Reading a nanobody against a RidA family protein, one design at a time

Target, RidA family protein: MIERIKGSAPTRSRAVVHNGLVYTVAVSSDKKPDVYLQTRLALEAITRTLSEAGSDKSHILTATMYLADMSKKDDMNRAWDEWVDRNNAPQRACIGATLEGADLIEIVITAAQK
Starting nanobody: QVQLQESGGGLVQAGGSLRLSCAASGGTDRLRTMAWFRQAPGKAREFAAGIYVKSGSTDYEDSVKGRFTISRDNAKNTMYLQMNSLKPEDTAVYYCAAATRLVRRGYYSEERFDYWGKGTQVTVSS

Backbone model:
């Protein structure tokens, strides 16, 4: 059975849950041109969505970080390193990409339910 | 504050039927999982049946499968448990429970639920 958590648009789910796995994505709600801030806020949104889906940051399996400007990777890493569960670190990739509008980071997550 | 109130318990002969209700009020928009637990005399409180509020997907403890049916009327914010073919071992206090998250299927334990009713007694005589 597939369960869906609604987002802001009717054509995209904020999260999908199937077979004990959670799939979600986030960008920052604040579009200031600050990679550290946008990363921190996107990670906070992920934390709230994982909790609603019956998961948490200790149960993340994979994280893909889409970063608009790779020269800013150290700022993204600072926000990540402050937030991540060091005892349960996810498999992570960071990939440069053109992002929509003023988004500097987009984070795709697969996690396990608790 | 979410409040849950059970009703519909009582005394019934073996083989009979009862329908329990759980009325939810107070901030119910955030509820995602609801369930019935039961506590037989001298026993721990245990999961009986669960339902996901949005999809209507259900799950049952093995000893009640085929005899109990959980359902929900979203307009009334009321969950139901239809109990058929009742047996003396179904005698218990039945509790309504709710959570603001999707509780993992097959892992319905007490600590995963945030809100509880006070319970309603079901007694099945032989």
């Amino acid at each position: 059975m597939i369960e869906r958590i609604k987002g802001s648009a009717p054509t995209r789910s904020r999260a999908v849950v199937h077979n004990g796995l959670v799939y979600t994505v986030a960008v920052s709600s604040d579009k200031k041109p600050d990679v550290y801030l946008q990363t921190r806020l996107a990670l906070e949104a992920i934390t709230r969505t994982l909790s609603e889906a019956g998961s948490d940051k200790s149960h993340i399996l994979t994280a893909t970080m889409y970063l608009a400007d790779m020269s800013k990777k150290d700022d993204m890493n600072r926000a990540w390193d402050e937030w991540v569960d060091r005892n349960n670190a996810p498999q992570r990739a960071c990939i440069g990409a053109t992002l929509e509008g003023a988004d500097l980071i987009e984070i795709v997550i697969t996690a396990a339910q608790k | 504050q979410v409040q849950l109130q059970e009703s519909g318990g009582g005394l019934v002969q073996a083989g009979g039927s009862l329908r329990l209700s759980c009325a939810a009020s107070g901030g119910t928009d955030r509820l995602r999982t609801m369930a019935w637990f039961r506590q037989a005399p001298g026993k721990a409180r245990e999961f009986a049946a669960g339902i996901y509020v949005k999809s209507g997907s259900t799950d049952y403890e093995d000893s009640v499968k085929g005899r109990f049916t959980i359902s929900r009327d979203n307009a009334k914010n009321t969950m139901y448990l239809q109990m058929n073919s009742l047996k003396p071992e179904d005698t218990a206090v039945y509790y309504c429970a709710a959570a603001t998250r999707l509780v993992r299927r097959g892992y319905y334990s007490e600590e995963r639920f945030d809100y509880w009713g006070k319970g309603t007694q079901v007694t099945v005589s032989s």

The target belongs to a family best known for enzymes that clear reactive imine and enamine intermediates. Every structure and every verdict below is computed; nothing has been measured at the bench. Residues are numbered sequentially along each chain as shown, not by an antibody scheme.

The site on the target combines strand residues Glu3, Ile5, Arg14 and Val17, helix residues Ser51, Glu52 and Ala53, and loop residues Met1, Ile2, Gly20, Gly54, Gln113 and Lys114. It therefore offers acidic side chains, a small greasy patch and exposed backbone.

The starting nanobody meets it with all three CDRs. In CDR1, the binder's Arg32 forms a salt bridge with the target's Glu52. In CDR2, the binder's Tyr52, Ser55 and Ser57 gather around the target's Glu3, with Ser57 also touching Met1. In CDR3, the binder's Arg101 lies against the target's Glu52 and Gly54, Leu102 sits on Glu3 and Val17 and pairs backbone to backbone with Glu52, and the side chains of Arg104 and Arg112 hydrogen-bond to the backbone of Gln113 and Lys114. Each design below is compared with the incumbent, the best design so far.

1. Q: What happens with isoleucine in place of Arg104, in the nanobody's CDR3? A: The substitution is computed to be strongly unfavorable, and the starting design remains the incumbent. Arg104 hydrogen-bonds through its side chain to the backbone of the target's Gln113 and rests against that residue. With isoleucine, the model no longer places the interface with confidence. A likely reason is that isoleucine has no polar group in its side chain to replace that hydrogen bond.

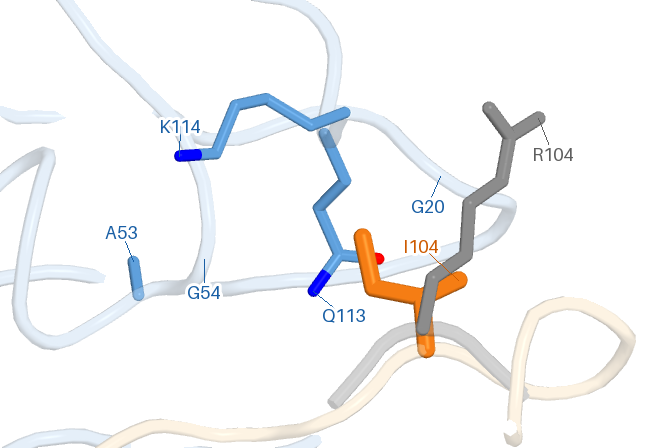
Isoleucine in place of Arg104, laid onto the earlier design's pose, with the old side chain gray, the new one orange and the target's Gly20, Ala53, Gly54, Gln113 and Lys114 blue. Dashes in these pictures mark polar contacts in a single prediction; the description keeps to bonds found in a majority of the models.

2. Q: How does the nanobody fare with phenylalanine in place of Leu102 and lysine in place of Arg112, both in CDR3? A: Predicted binding is reduced, so the incumbent stays. Yet Phe102 keeps its backbone pairing with the target's Glu52 and its contacts with Glu3 and Val17, and adds Ile5 and Ala53. Lys112 keeps the hydrogen bond to the backbone of the target's Lys114. The contacts do not explain the loss, and the two substitutions are not separated.

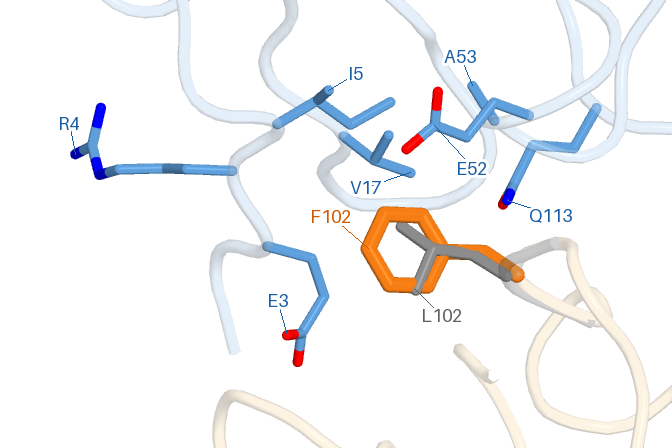
Phenylalanine in place of Leu102, with the target's Glu3, Arg4, Ile5, Val17, Glu52, Ala53 and Gln113.

3. Q: What do arginine in place of Tyr52, in CDR2, and serine in place of Arg104, in CDR3, do together? A: They bring a large predicted loss, and the incumbent is kept. Tyr52 had been lying against the target's Glu3, and Arg104 had been bound to Gln113. Neither new contact can be read, because the predicted pose is not reliable. Serine is probably too short to do the work of Arg104, but this pair cannot show how much either change matters.

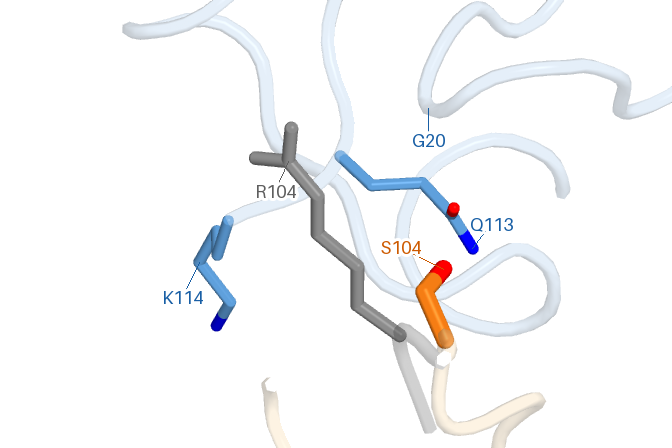
Serine in place of Arg104, laid onto the earlier design's pose, with the target's Gly20, Gln113 and Lys114.

4. Q: And aspartate in place of Tyr52 combined with isoleucine in place of Arg104? A: This design underperforms in silico by a wide margin; the incumbent does not change. Once more the prediction gives no dependable placement for either new side chain. Isoleucine at position 104 was already strongly unfavorable by itself, so the share due to Asp52 is hidden. A negative charge facing the target's Glu3 would plausibly be unwelcome.

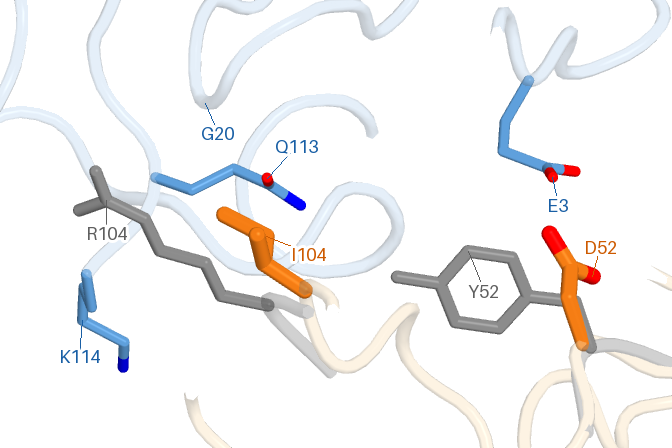
Aspartate in place of Tyr52 and isoleucine in place of Arg104, laid onto the earlier design's pose, with the target's Glu3, Gly20, Gln113 and Lys114.

5. Q: Does it matter to have asparagine in place of Thr100 and aspartate in place of Arg112, both in CDR3? A: Predicted binding is essentially unchanged, and the incumbent is retained. The binder's residue 100 is only marginally in contact with the target's Glu52, whether threonine or asparagine. Asp112 loses the hydrogen bond that Arg112 made to the backbone of the target's Lys114. That bond may therefore contribute little here, although a small effect from Asn100 could mask its loss.

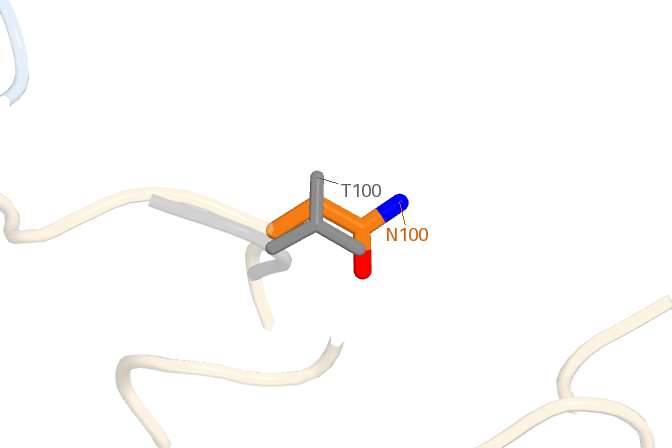
Asparagine in place of Thr100, with no target residue close enough to be drawn.

6. Q: What follows from alanine in place of Arg32, in CDR1, with glutamine in place of Arg104, in CDR3? A: The pair is expected to reduce affinity greatly, leaving the incumbent in place. Arg32 supplies the salt bridge to the target's Glu52, and Arg104 the hydrogen bond to the backbone of Gln113. Neither replacement has a pose that can be trusted. Both remove a positive charge, and alanine cannot form a salt bridge at all, which probably hurts; the individual costs remain unknown.

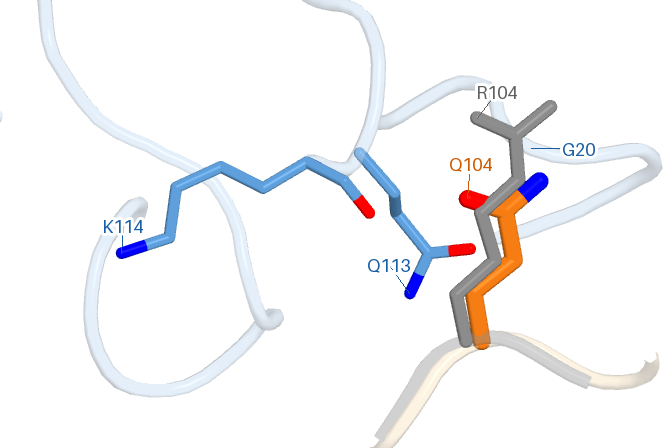
Glutamine in place of Arg104, with the target's Gly20, Gln113 and Lys114.

7. Q: How do methionine in place of Arg101 and lysine in place of Arg104, both in CDR3, perform? A: They outperform the incumbent in silico, and this design takes its place. Met101 still sits against the target's Gly54 but gives up Arg101's contact with Glu52. Lys104 stays against Gln113 without the earlier hydrogen bond to its backbone. Fewer contacts would not suggest a gain, so the list leaves it unexplained. Lysine does at least preserve the length and positive charge at position 104.

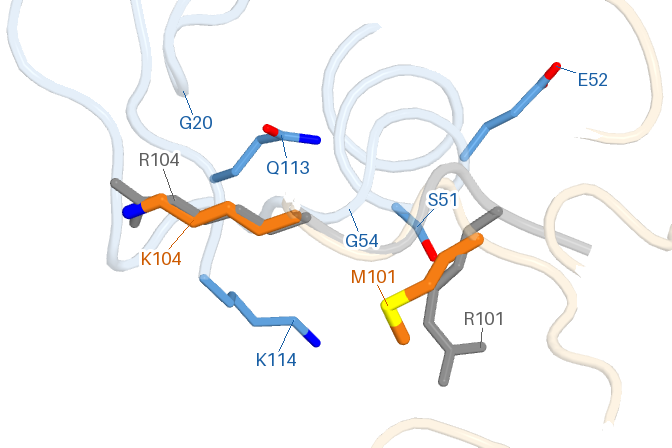
Methionine in place of Arg101 and lysine in place of Arg104, with the target's Gly20, Ser51, Glu52, Gly54, Gln113 and Lys114.

8. Q: In CDR2, what do threonine in place of Ser55 and aspartate in place of Ser57 do? A: Predicted binding falls sharply, and the incumbent from design 7 holds. Thr55 keeps the hydrogen bond to the target's Glu3 and also touches Met1, while Asp57 rests on Met1. Elsewhere, the binder's Lys54 bonds to the backbone of the target's Arg4, Met101 reaches Glu52, and Leu102 exchanges Ile5 for Val17. One plausible cost is the negative charge of Asp57 close to Glu3, though the pair is not separated.

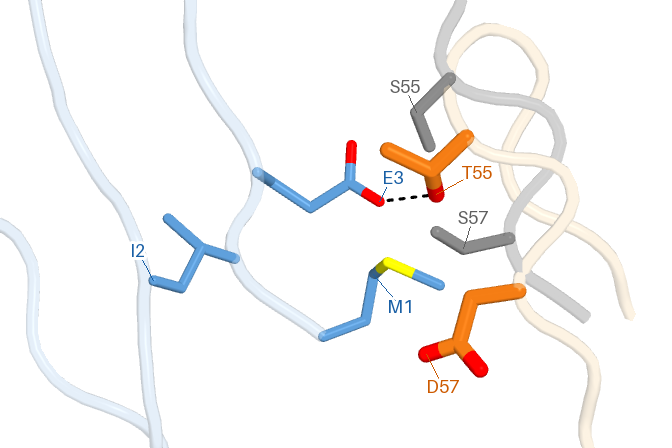
Threonine in place of Ser55 and aspartate in place of Ser57, with the target's Met1, Ile2 and Glu3.

9. Q: What if CDR3 carries aspartate in place of Lys104 and threonine in place of Arg112? A: A large predicted loss results, and the incumbent survives. Lys104 had rested against the target's Gln113, and Arg112 had bonded to the backbone of Lys114; the new model supports no firm contact for either replacement. Reversing the charge at position 104 is a reasonable suspect, but Thr112 changes at the same time.

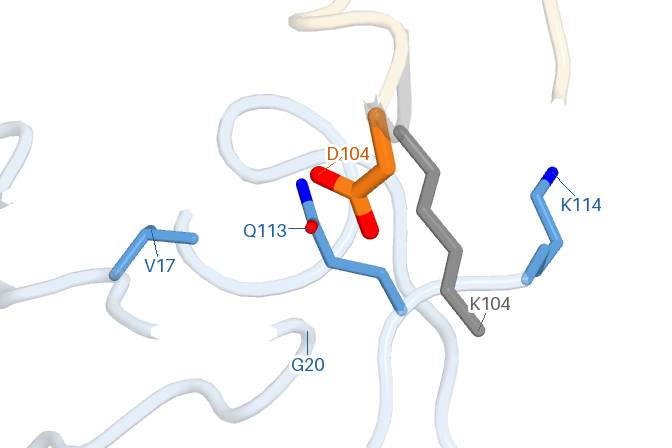
Aspartate in place of Lys104, laid onto the earlier design's pose, with the target's Val17, Gly20, Gln113 and Lys114.

10. Q: What does isoleucine in place of Leu102, at the center of the CDR3 contact, do alone? A: It is computed to be favorable, and the design becomes the incumbent. Ile102 repeats what Leu102 did: it lies on the target's Glu3, Ile5 and Ala53, and its backbone bonds to Glu52 and Gln113. The only listed addition is the binder's Arg105 touching the target's Met1. Since the two side chains are equally greasy and similar in size, a subtle difference in shape may be responsible.

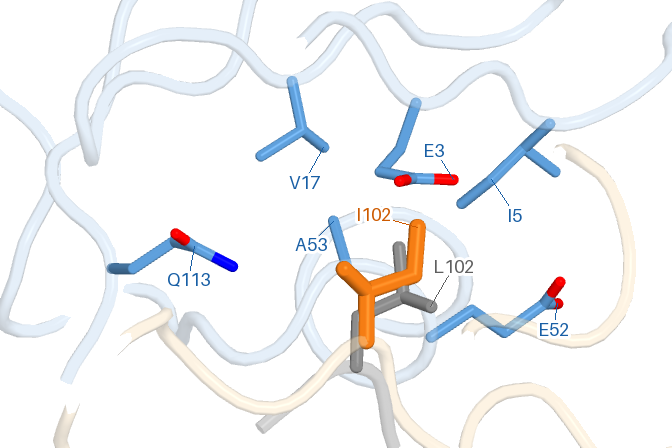
Isoleucine in place of Leu102, with the target's Glu3, Ile5, Val17, Glu52, Ala53 and Gln113.

11. Q: How about tyrosine at two places, in place of Ser57 in CDR2 and of Ile102 in CDR3? A: The design is predicted to bind far less well, so the incumbent stands. Ser57 had touched the target's Met1, and Ile102 had covered Glu3, Ile5 and Ala53. No contact of either tyrosine can be relied on. Tyrosine is bulkier and more polar than isoleucine, which may suit the greasy patch poorly, but the two changes arrive together.

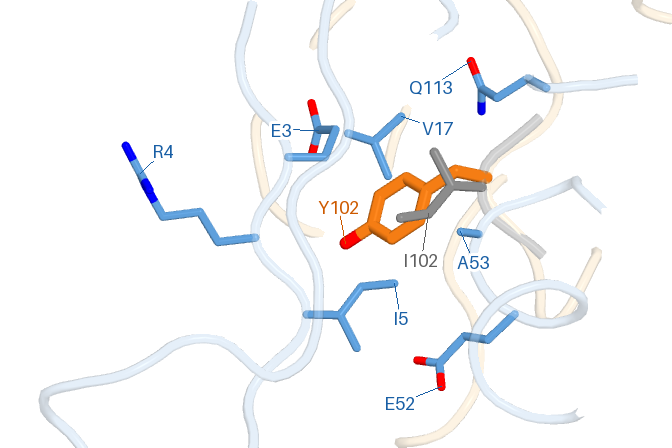
Tyrosine in place of Ile102, with the target's Glu3, Arg4, Ile5, Val17, Glu52, Ala53 and Gln113.

12. Q: What is the effect of asparagine in place of Ser55, in CDR2, with aspartate in place of Lys104, in CDR3? A: In silico, the result is strongly unfavorable, and the incumbent is unchanged. Ser55 had hydrogen-bonded to the target's Glu3, while Lys104 had rested on Gln113. The model is too unsure to show what replaces these contacts. Asp104 again exchanges a positive charge for a negative one, a likely handicap, but Asn55 could also contribute.

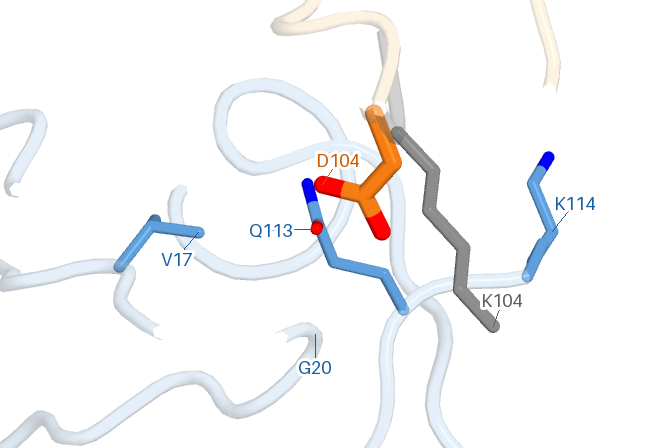
Aspartate in place of Lys104, laid onto the earlier design's pose, with the target's Val17, Gly20, Gln113 and Lys114.

13. Q: In CDR3, can the nanobody take tyrosine in place of Ile102 and serine in place of Lys104? A: It is expected to lose much of its affinity, and the incumbent remains. Ile102 provides the greasy contact with the target's Ile5 and Ala53, and Lys104 the contact with Gln113. The interface is not confidently predicted after the change. Serine is short and uncharged, so it probably cannot stand in for lysine; how much Tyr102 adds is unclear.

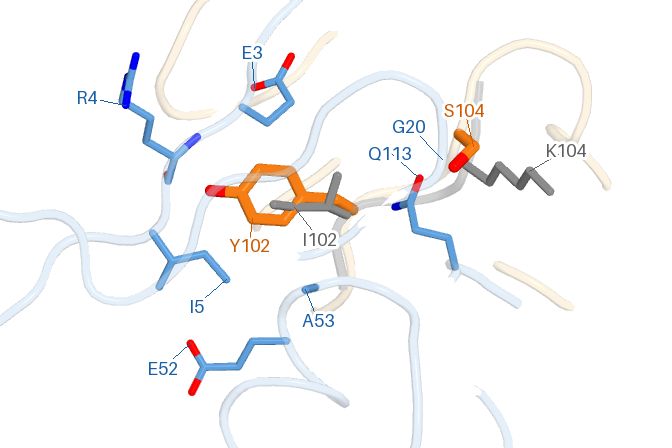
Tyrosine in place of Ile102 and serine in place of Lys104, laid onto the earlier design's pose, with the target's Glu3, Arg4, Ile5, Gly20, Glu52, Ala53 and Gln113.

14. Q: What do glycine in place of Lys54, in CDR2, and arginine in place of Lys104, in CDR3, bring? A: They bring a predicted gain, and this design is the new incumbent. Lys54 had no lasting contact with the target, and Gly54 only grazes Glu3. Arg104 restores the side-chain hydrogen bond to the backbone of the target's Gln113. The binder's Arg32 also gains contact with Glu52, and the backbone of Ser55 bonds to Glu3. The regained bond probably helps, but the share due to Gly54 is not isolated.

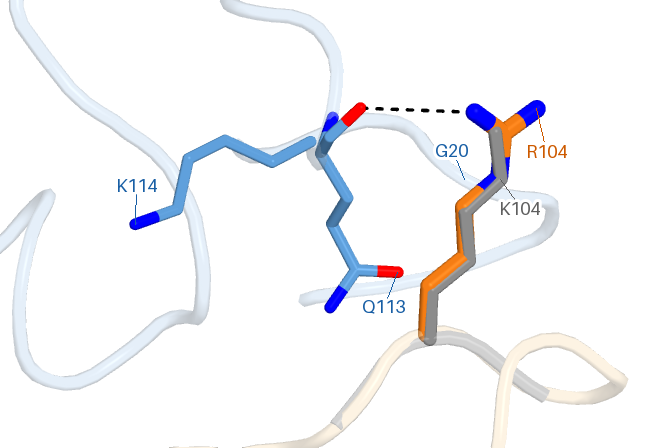
Arginine in place of Lys104, with the target's Gly20, Gln113 and Lys114.

15. Q: In CDR2, how do phenylalanine in place of Tyr52 and lysine in place of Ser57 compare? A: They underperform the incumbent in silico, which is therefore kept. Phe52 still lies against the target's Glu3, and Lys57 still touches Met1. The one listed loss is in CDR3, where the binder's Ile102 no longer reaches Val17. Phenylalanine lacks tyrosine's polar hydroxyl, which may matter beside an acidic residue, but Lys57 could equally be at fault.

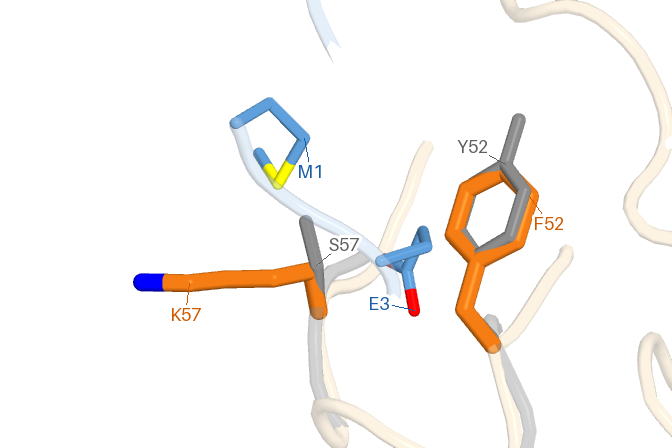
Phenylalanine in place of Tyr52 and lysine in place of Ser57, with the target's Met1 and Glu3.

16. Q: And leucine in place of Tyr52 with aspartate in place of Ser57? A: Predicted binding is greatly reduced, and the incumbent is not displaced. Leu52 stays on the target's Glu3 and Asp57 on Met1, while the backbone of Gly54 bonds to Glu3 and Ser55 touches Met1. Against that, the binder's Arg32 loses its packing on Glu52, and both Ile102's backbone and Arg104's side chain lose their hydrogen bonds to Gln113. Asp57 again puts a negative charge near Glu3, a plausible but unisolated cause.

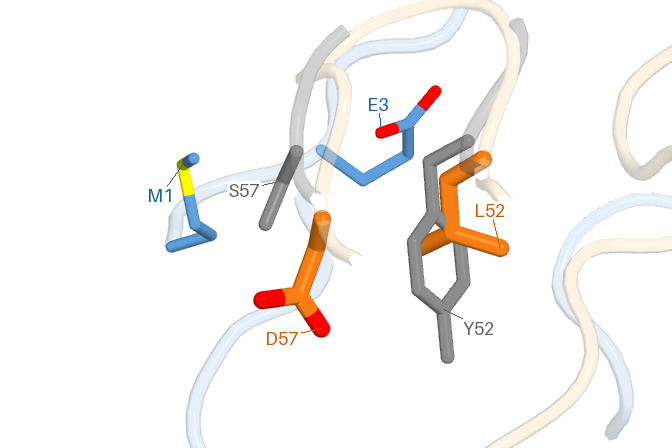
Leucine in place of Tyr52 and aspartate in place of Ser57, with the target's Met1 and Glu3.

The overall best is design 14. It differs from the start by glycine at 54, methionine at 101 and isoleucine at 102, with Arg104 back as it began. It is predicted to be far better than the starting design, and its modelled interface is confident.

Final nanobody: QVQLQESGGGLVQAGGSLRLSCAASGGTDRLRTMAWFRQAPGKAREFAAGIYVGSGSTDYEDSVKGRFTISRDNAKNTMYLQMNSLKPEDTAVYYCAAATMIVRRGYYSEERFDYWGKGTQVTVSS

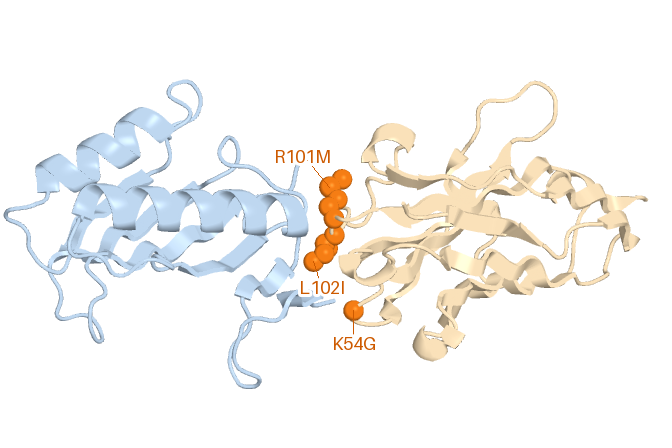
The whole final complex, with the target pale blue, the binder pale orange and the side chains that differ from the start as orange spheres.

Q: What does this target want from a binder? A: The predictions favor a long, positively charged side chain at binder position 104, beside the target's Gln113. Arginine and lysine both appear in successful designs, whereas every design with isoleucine, serine, glutamine or aspartate there fares far worse. Only isoleucine was tested alone.

Position 102 favors a compact, greasy side chain over the target's Glu3, Ile5, Val17 and Ala53, with its backbone bonded to Glu52 and Gln113. Isoleucine improves on leucine by itself; phenylalanine and tyrosine appear only in weaker designs, always with a second change.

In CDR1, Arg32 is worth keeping for its salt bridge to the target's Glu52, although its removal was tested only alongside another change. In CDR2, the safest choices are Tyr52 against Glu3, Ser55 bonded to Glu3 and Ser57 beside Met1, since no design altering them is predicted to improve. Aspartate at 57 deserves particular caution next to Glu3, but none of these positions was tested alone.

Other positions look more forgiving. Methionine at 101 and glycine at 54 both sit in improved designs, each with a partner change that shares the credit. Position 112 tolerates aspartate in one design with little predicted effect, so its bond to the target's Lys114 may be dispensable. Contact counts alone are a poor guide: some designs keep or gain contacts and are still predicted to bind less well.